# Fitting a minibinder to NusG

How can a small helical protein cover exposed hydrophobic side chains while finding partners for the polar groups among them? This is the problem posed by the transcription termination/antitermination protein NusG from Myxococcia, where the site combines aliphatic and aromatic surfaces with loop backbone and scattered charges. The binder has 66 residues, forming two helices joined by a loop.

Target sequence: MQTGGSASGWIERPEPAWYAVHTRSRHERRAREELQGVGLEVFLPEIWAWSRRRDRRRKYLKALFPGYLFVRTPLLAGSRLSILQARSVVGLVGVGYRPVPVPEQQVESVRLLVEGAPDAGPHPLVGRGSRVQVVDGPLAGVVGVVVEMPRGGRKIVVEVDLLGRAVAATLGAAQVAPFLG

Starting binder: QEEEEKEIMRRELEFILRFLRIMQEGLEELMFFPFSPRRRRLIRSILDSVDEAIDRVEEALEELEQ

In silico complex, binder last:
């Protein structure tokens, strides 16, 4: 009688696990903020990418999985409701009332990959002999010429004029942009 | 009633499939980064798991059409 079961239209999972959350389009960061604001552990994997706009060649962080992020939580009535009440959240990935946990090792592997990932490669229009301007780091604003692009694609050697001397500086390839002036 | 339940299940399975394909695409994009061979094998391992999950969901959708 008291085991009438009307209290469970879904299955609780008291062990914390990772769940995929579907967010509104291009609201992944807002969803992260909303979910973190209610005390949830959130993982939004992001990678660097280059903008394709010709007049604004900039790098930006983009969601690795557009429209999705992950939360780690016990799946209880309160935690489920907190997730679904977030304005930028569309739903939890799952079947019926049973969100499907994402294997913890896979989430941790994705985290390792994105947190240890190299920066974006060189800007597509930058090559040996290109004039570049440093856009990040202690040499920001300095203009120079690319003299070497070592294997691996993450480093770039730029010759700059510092205090009247030509100096070769090794920079991250993502720290420079084409200089057209 | 039964057809309504099958339609809900179909939508949910298609929702999971969309998520898995987004994961597949994102992981494939990582292969363009200059990772070490060890990290490339890690990416491949995750991709294999996603591909297996896609296959299972597609099989479930086919069975639902029975």
């Amino acid at each position: 009688m008291q085991t009438g079961g009307s209290a469970s239209g879904w299955i609780e999972r008291p062990e914390p696990a990772w769940y995929a959350v579907h967010t509104r389009s291009r609201h992944e960061r807002r969803a992260r903020e909303e979910l973190q604001g209610v005390g949830l552990e959130v993982f939004l994997p992001e990678i660097w990418a280059w903008s394709r706009r010709r007049d604004r060649r900039r790098k930006y962080l983009k969601a690795l999985f557009p429209g999705y992020l992950f939360v780690r939580t016990p799946l209880l009535a309160g935690s489920r409701l907190s997730i679904l009440q977030a304005r930028s959240v569309v739903g939890l990935v799952g079947v019926g009332y049973r969100p499907v946990p994402v294997p913890e090792q896979q989430v941790e592997s994705v985290r390792l990959l994105v947190e240890g990932a190299p920066d974006a490669g060189p800007h597509p229009l930058v090559g040996r002999g290109s004039r570049v301007q440093v856009v990040d780091g202690p040499l920001a604003g300095v203009v120079g010429v690319v003299v070497e692009m070592p294997r691996g694609g993450r480093k770039i050697v730029v010759e700059v004029d510092l205090l009247g001397r030509a100096v070769a500086a090794t920079l991250g390839a993502a720290q420079v942009a084409p200089f057209l002036g | 009633q039964e057809e309504e339940e099958k339609e809900i299940m179909r939508r949910e399975l298609e929702f999971i499939l969309r998520f898995l394909r987004i994961m597949q695409e994102g992981l494939e994009e990582l292969m363009f980064f200059p990772f070490s061979p060890r990290r490339r094998r890690l990416i491949r391992s995750i991709l294999d798991s996603v591909d297996e999950a896609i296959d299972r969901v597609e099989e479930a959708l086919e069975e639902l059409e029975q």

All structures and binding effects here are inferred by computation, not observed in experiments. NusG residues are marked as the target's; all others belong to the binder. Each mutant is made from the running best, initially the starting binder, and compared with it.

## Ile22 to Tyr, Leu42 to Phe

How do these substitutions affect the thermodynamic favourability of binding?

Result: It is predicted to fall sharply. No reliable bound arrangement emerges, so new contacts cannot be read. Ile22 in the first helix originally rests against target Phe65 and Tyr68, and Leu42 in the second against target Ser109 and Leu113. Either larger ring might crowd its site.

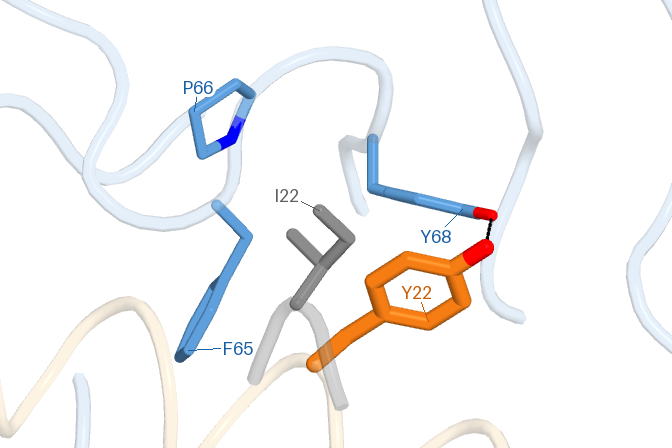
Ile22 to Tyr near target Phe65, Pro66 and Tyr68, with the old side chain gray, the new one orange and target residues blue. Dashes in these pictures mark polar contacts in a single prediction; the discussion ignores those that don't recur across predictions.

## Phe35 to Leu, Ser49 to Leu

Is this pair deleterious to binding?

Result: Yes, severely so in the prediction. In the loop, Phe35 covers target Leu113, Ala117 and Pro118, whereas Leu35 finds no stable partner. Position 49, in the second helix, only grazes target Gln106 before and after. Lost loop packing may contribute, along with Leu30 leaving target Leu64.

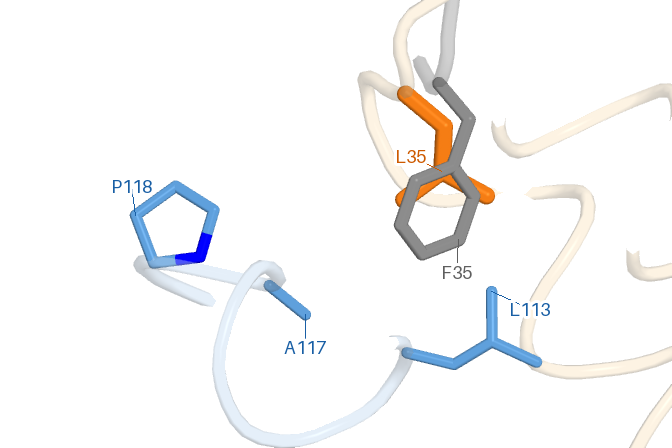
Phe35 to Leu near target Leu113, Ala117 and Pro118.

## Gly26 to Val, Phe35 to Ala

How should this mutant rank against the running best?

Result: About level in predicted binding, so it is not kept. Ala35 gives up the ring's packing and only brushes target Gly152. In the first helix, Val26 fits against target Leu64 and Phe65, which glycine hardly reaches. A gain may offset a loss, but evidently a ring at 35 is not indispensable.

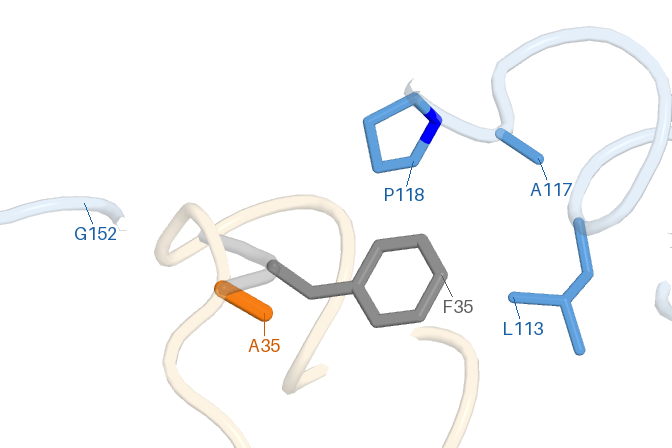
Phe35 to Ala with target Leu113, Ala117, Pro118 and Gly152.

## Met9 to Tyr, Leu30 to Val

What consequence should these substitutions have for target engagement?

Result: Engagement is predicted to weaken. Both sit in the first helix. Tyr9 meets target Val95 as methionine does, but the shorter Val30 trades target Leu64 and Leu113 for target Ile47. Arg39 and Leu42 also lose target Leu113, suggesting that leucine's reach at 30 helps hold this cluster together.

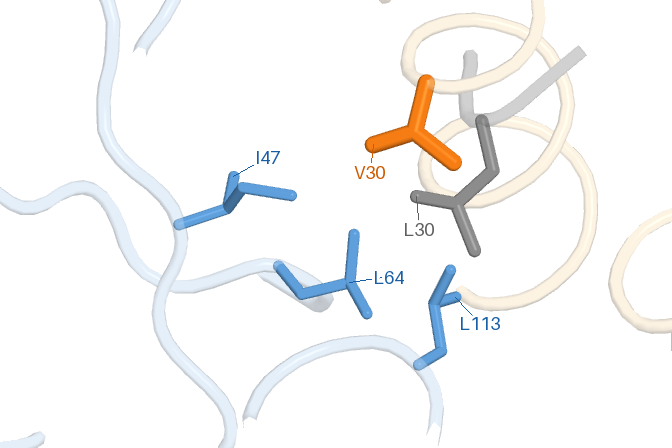
Leu30 to Val among target Ile47, Leu64 and Leu113.

## Phe19 to Leu, Glu29 to Arg

Would this count as an affinity-maturing change?

Result: No, predicted affinity erodes badly. The mutant cannot be placed on the target with confidence. It removes two first-helix features: a ring nestled among target Ala20, Tyr68, Phe70 and Val93, and a salt bridge to target Lys62. This pair alone cannot show which matters more.

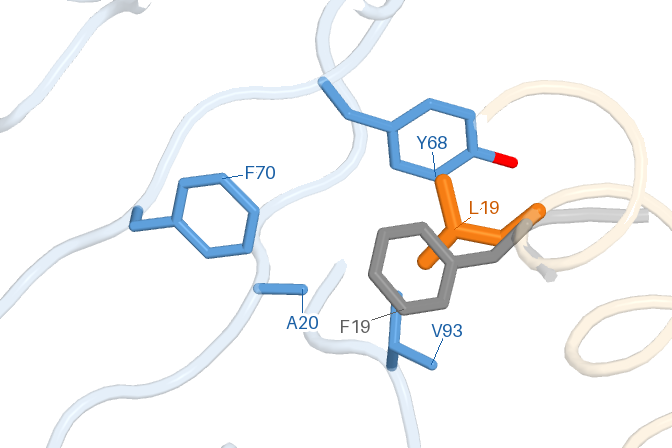
Phe19 to Leu, overlaid on the earlier pose, with target Ala20, Tyr68, Phe70 and Val93.

## Ile16 to His, Ile22 to Thr

What happens to the favourability of binding with this pair?

Result: It is predicted to rise, and this mutant becomes the running best. In the first helix, Ile16 touches target Gly94 and Val95, while the flat His16 ring spans target Val93, Val95 and Val100. The smaller Thr22 retains target Phe65 and Tyr68. Nearby, Leu13 gains target Val95, and Glu12 hydrogen-bonds to the backbone of target Tyr97. Broader coverage of the valines may explain the gain, though neither substitution is tested alone.

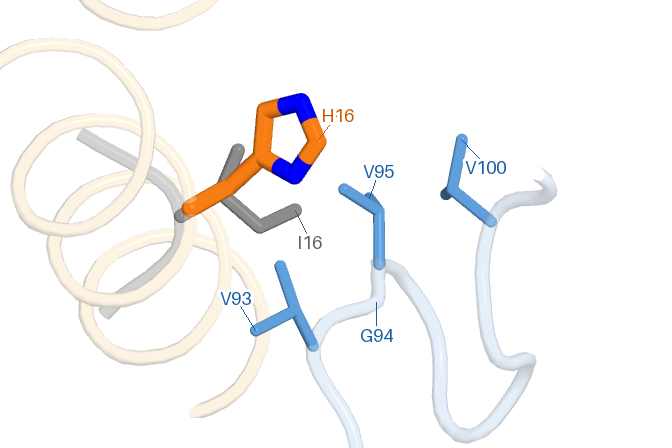
Ile16 to His beside target Val93, Gly94, Val95 and Val100.

## Arg39 to Leu, Leu42 to Lys

Do these substitutions harm binding?

Result: Yes, they are predicted to be deleterious. In the second helix, Arg39 lies across target Leu112 and Leu113, but Leu39 reaches only the latter. Lys42 loses target Leu113 and scarcely meets target Ser109. Both reduce hydrophobic coverage, and a charge probably suits this patch poorly at 42.

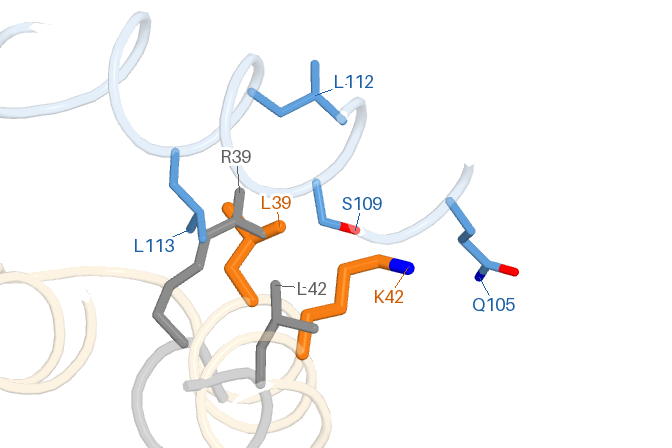
Arg39 to Leu and Leu42 to Lys near target Ser109, Leu112 and Leu113.

## Phe15 to Leu, Glu29 to Arg

Where does this mutant rank in binding?

Result: Roughly level with the running best by prediction, and it is set aside. Phe15, in the first helix, contacts target His22 and Val93; leucine merely skims target Tyr68. Arg29 exchanges the salt bridge to target Lys62 for a hydrogen bond to the backbone of target Leu64. Its tolerance here points to Phe19 to Leu as the likelier cause of the earlier collapse.

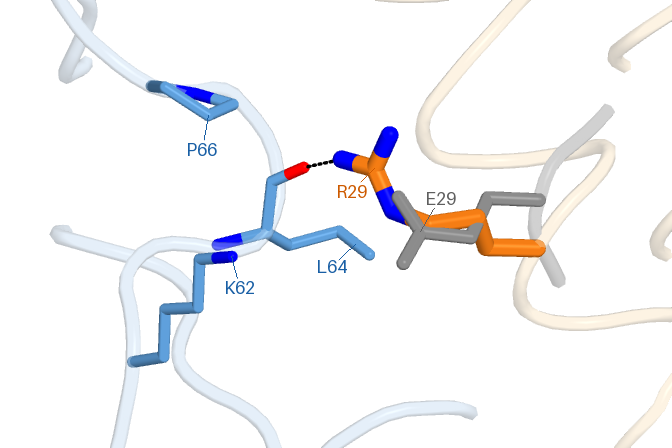
Glu29 to Arg near target Lys62, Leu64 and Pro66.

## His16 to Phe, Phe35 to Tyr

What should this pair do to target engagement?

Result: Stronger engagement is predicted, and both substitutions are carried forward. Phe16 covers the same target valines as histidine, with a less polar ring that should suit them better. Tyr35 gives up packing with target Ala117 and Pro118, but stays against target Leu113 and hydrogen-bonds to its backbone, presumably through the added hydroxyl. Either substitution, or both, could supply the gain.

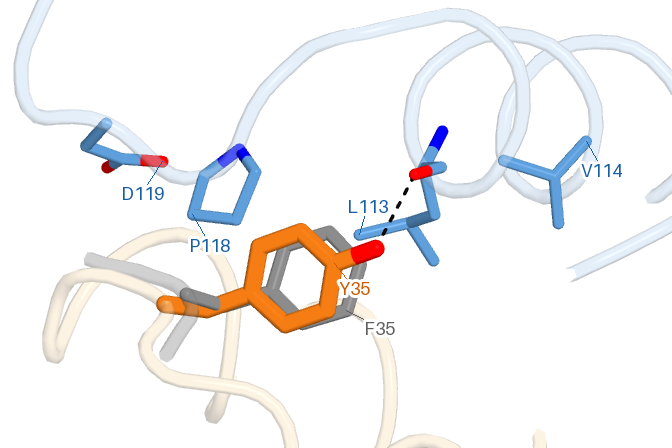
Phe35 to Tyr, with the old binder overlaid on the new pose, near target Leu113, Val114, Pro118 and Asp119.

## Tyr35 to Leu, Ser49 to Asn

Do these substitutions mature affinity?

Result: No, they are expected to erode it. Leu35 loses both the packing and the hydrogen bond at target Leu113, Asn49 loses serine's hydrogen bond to target Gln106, and the binder shifts. Leucine again appears unable to anchor the loop, although position 49 changes alongside it both times.

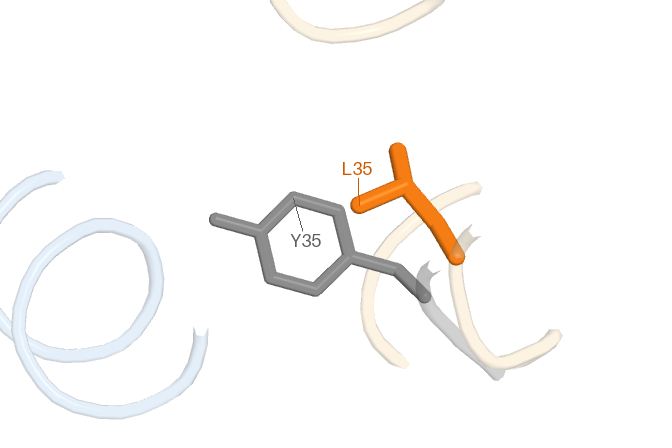
Tyr35 to Leu, with the old binder overlaid on the new pose and no target residue near enough to draw.

## Glu12 to Ser, Ser49 to Gln

How does the favourability of binding respond?

Result: It is essentially unaffected in the prediction, so the running best stands. Glu12, in the first helix, now only skirts the target's Gly94 to Tyr97 loop; Ser12 settles against it and hydrogen-bonds to the backbone of target Gly96. Gln49 preserves the hydrogen bond to target Gln106 and adds packing. These extra contacts bring no clear benefit.

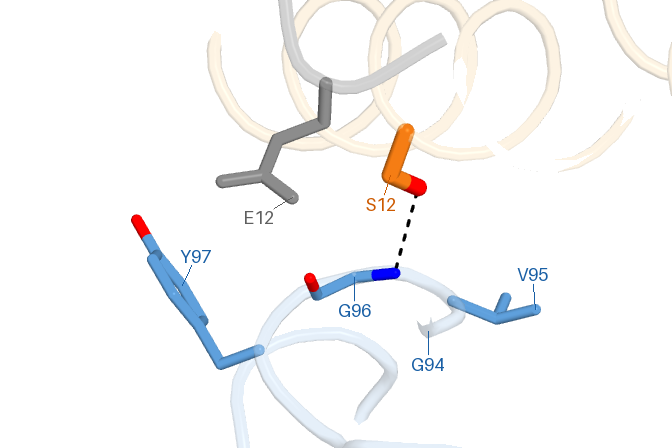
Glu12 to Ser beside target Gly94, Val95, Gly96 and Tyr97.

## Phe33 to Met, Ile46 to Leu

Is this combination detrimental to binding?

Result: No, it is predicted to be about neutral and is not adopted. In the loop, Met33 loses the ring's contact with target Ile47. In the second helix, Leu46 leans on target Gln106 and Ser109, which isoleucine only brushes. The effects may cancel, or both may be small.

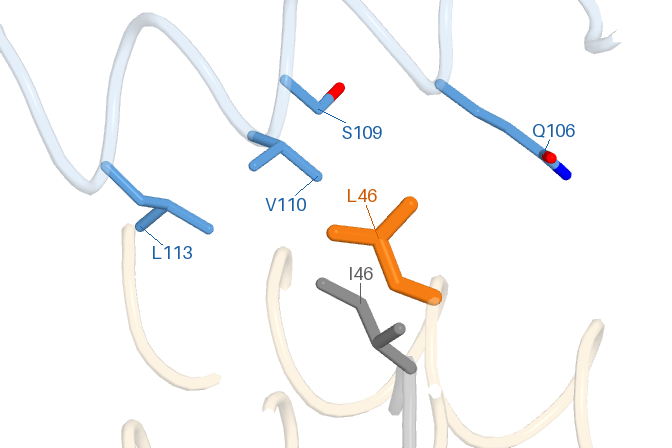
Ile46 to Leu near target Gln106, Ser109, Val110 and Leu113.

## Glu3 to Pro, Glu12 to Ser

How should this mutant rank in binding the target?

Result: Predicted about level with the running best, which stays. Position 3 has no lasting target contact either way, and the start of a helix often tolerates proline. Ser12 again meets target Val95 and hydrogen-bonds to the backbone of target Gly96, again without evident advantage.

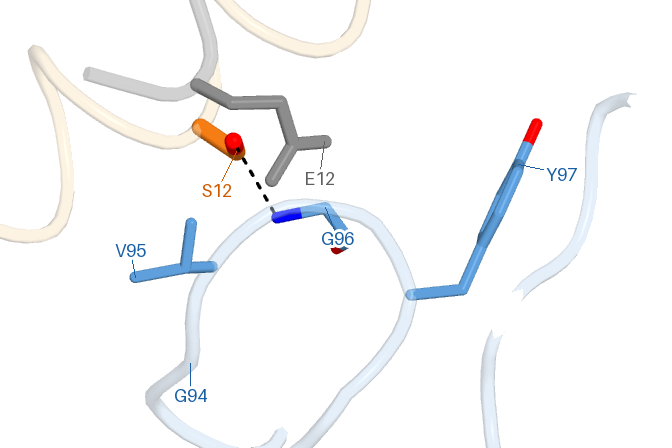
Glu12 to Ser alongside the target loop from Gly94 to Tyr97.

## Leu27 to Gly, Ile43 to Phe

What is the likely consequence for target engagement?

Result: Much weaker engagement is predicted. Gly27 surrenders most of leucine's contact with target Phe65, and glycine may loosen the first helix. In the second helix, Phe43 touches target Leu113 as isoleucine does, but Arg39 loses that contact, perhaps because of the added bulk.

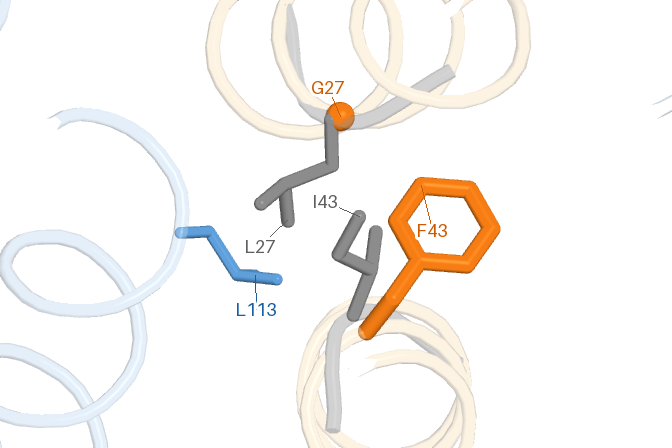
Ile43 to Phe and Leu27 to Gly, with the old binder overlaid on the new pose, near target Leu113.

## Leu13 to Ala, Leu42 to Phe

Would this pair be considered affinity-maturing?

Result: No, predicted affinity drops steeply. Ala13, in the first helix, no longer reaches target Val95. Phe42 keeps leucine's partners, target Ser109 and Leu113, while Ser49 loses its hydrogen bond to target Gln106. The contacts do not fully explain so large a drop, but both mutants carrying Phe42 fare very poorly, suggesting an awkward fit.

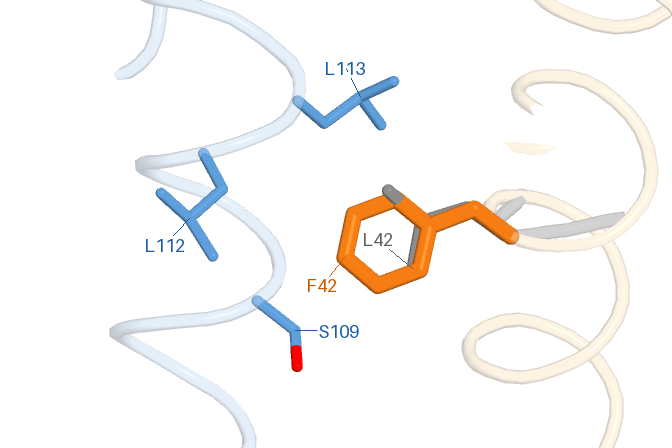
Leu42 to Phe, with the old binder overlaid on the new pose, near target Ser109, Leu112 and Leu113.

## What NusG wants from a binder

The overall best differs from the start by Ile16 to Phe, Ile22 to Thr and Phe35 to Tyr. It is predicted to bind better, with a confidently modelled interface.

Final binder: QEEEEKEIMRRELEFFLRFLRTMQEGLEELMFFPYSPRRRRLIRSILDSVDEAIDRVEEALEELEQ

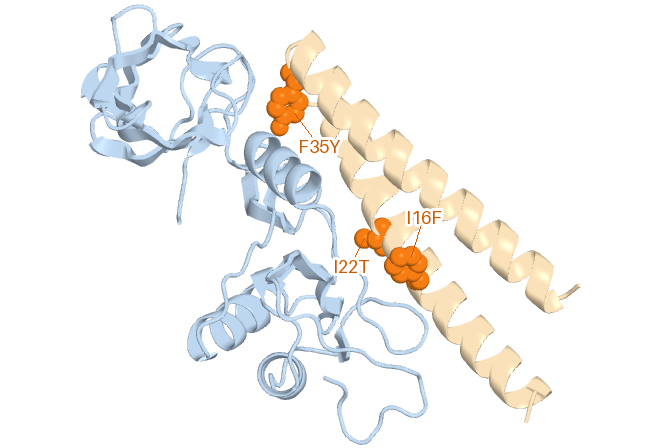
The final complex, with the target pale blue, the binder pale orange and side chains that differ from the start as orange spheres.

Along the first helix, the predictions favor rings at 16 and 19, over the target's valines and beside target Tyr68, with a compact residue such as threonine at 22. They favor keeping leucines at 13, 27 and 30, against target Val95, Phe65 and Leu64 respectively.

Around target Leu113, they favor Tyr35 for packing plus a backbone hydrogen bond, together with Arg39, Leu42 and Ile43. In the final model, Ser36 and Arg39 also pair with target Asp119, and Ser49 with target Gln106. Positions 3, 12, 15, 29, 33 and 46 appear more forgiving.

Because substitutions come in pairs, individual blame remains uncertain. Still, the predictions argue against shrinking 13, 19, 27 or 30, placing leucine at 35, adding a ring at 22, 42 or 43, or putting a charge at 42.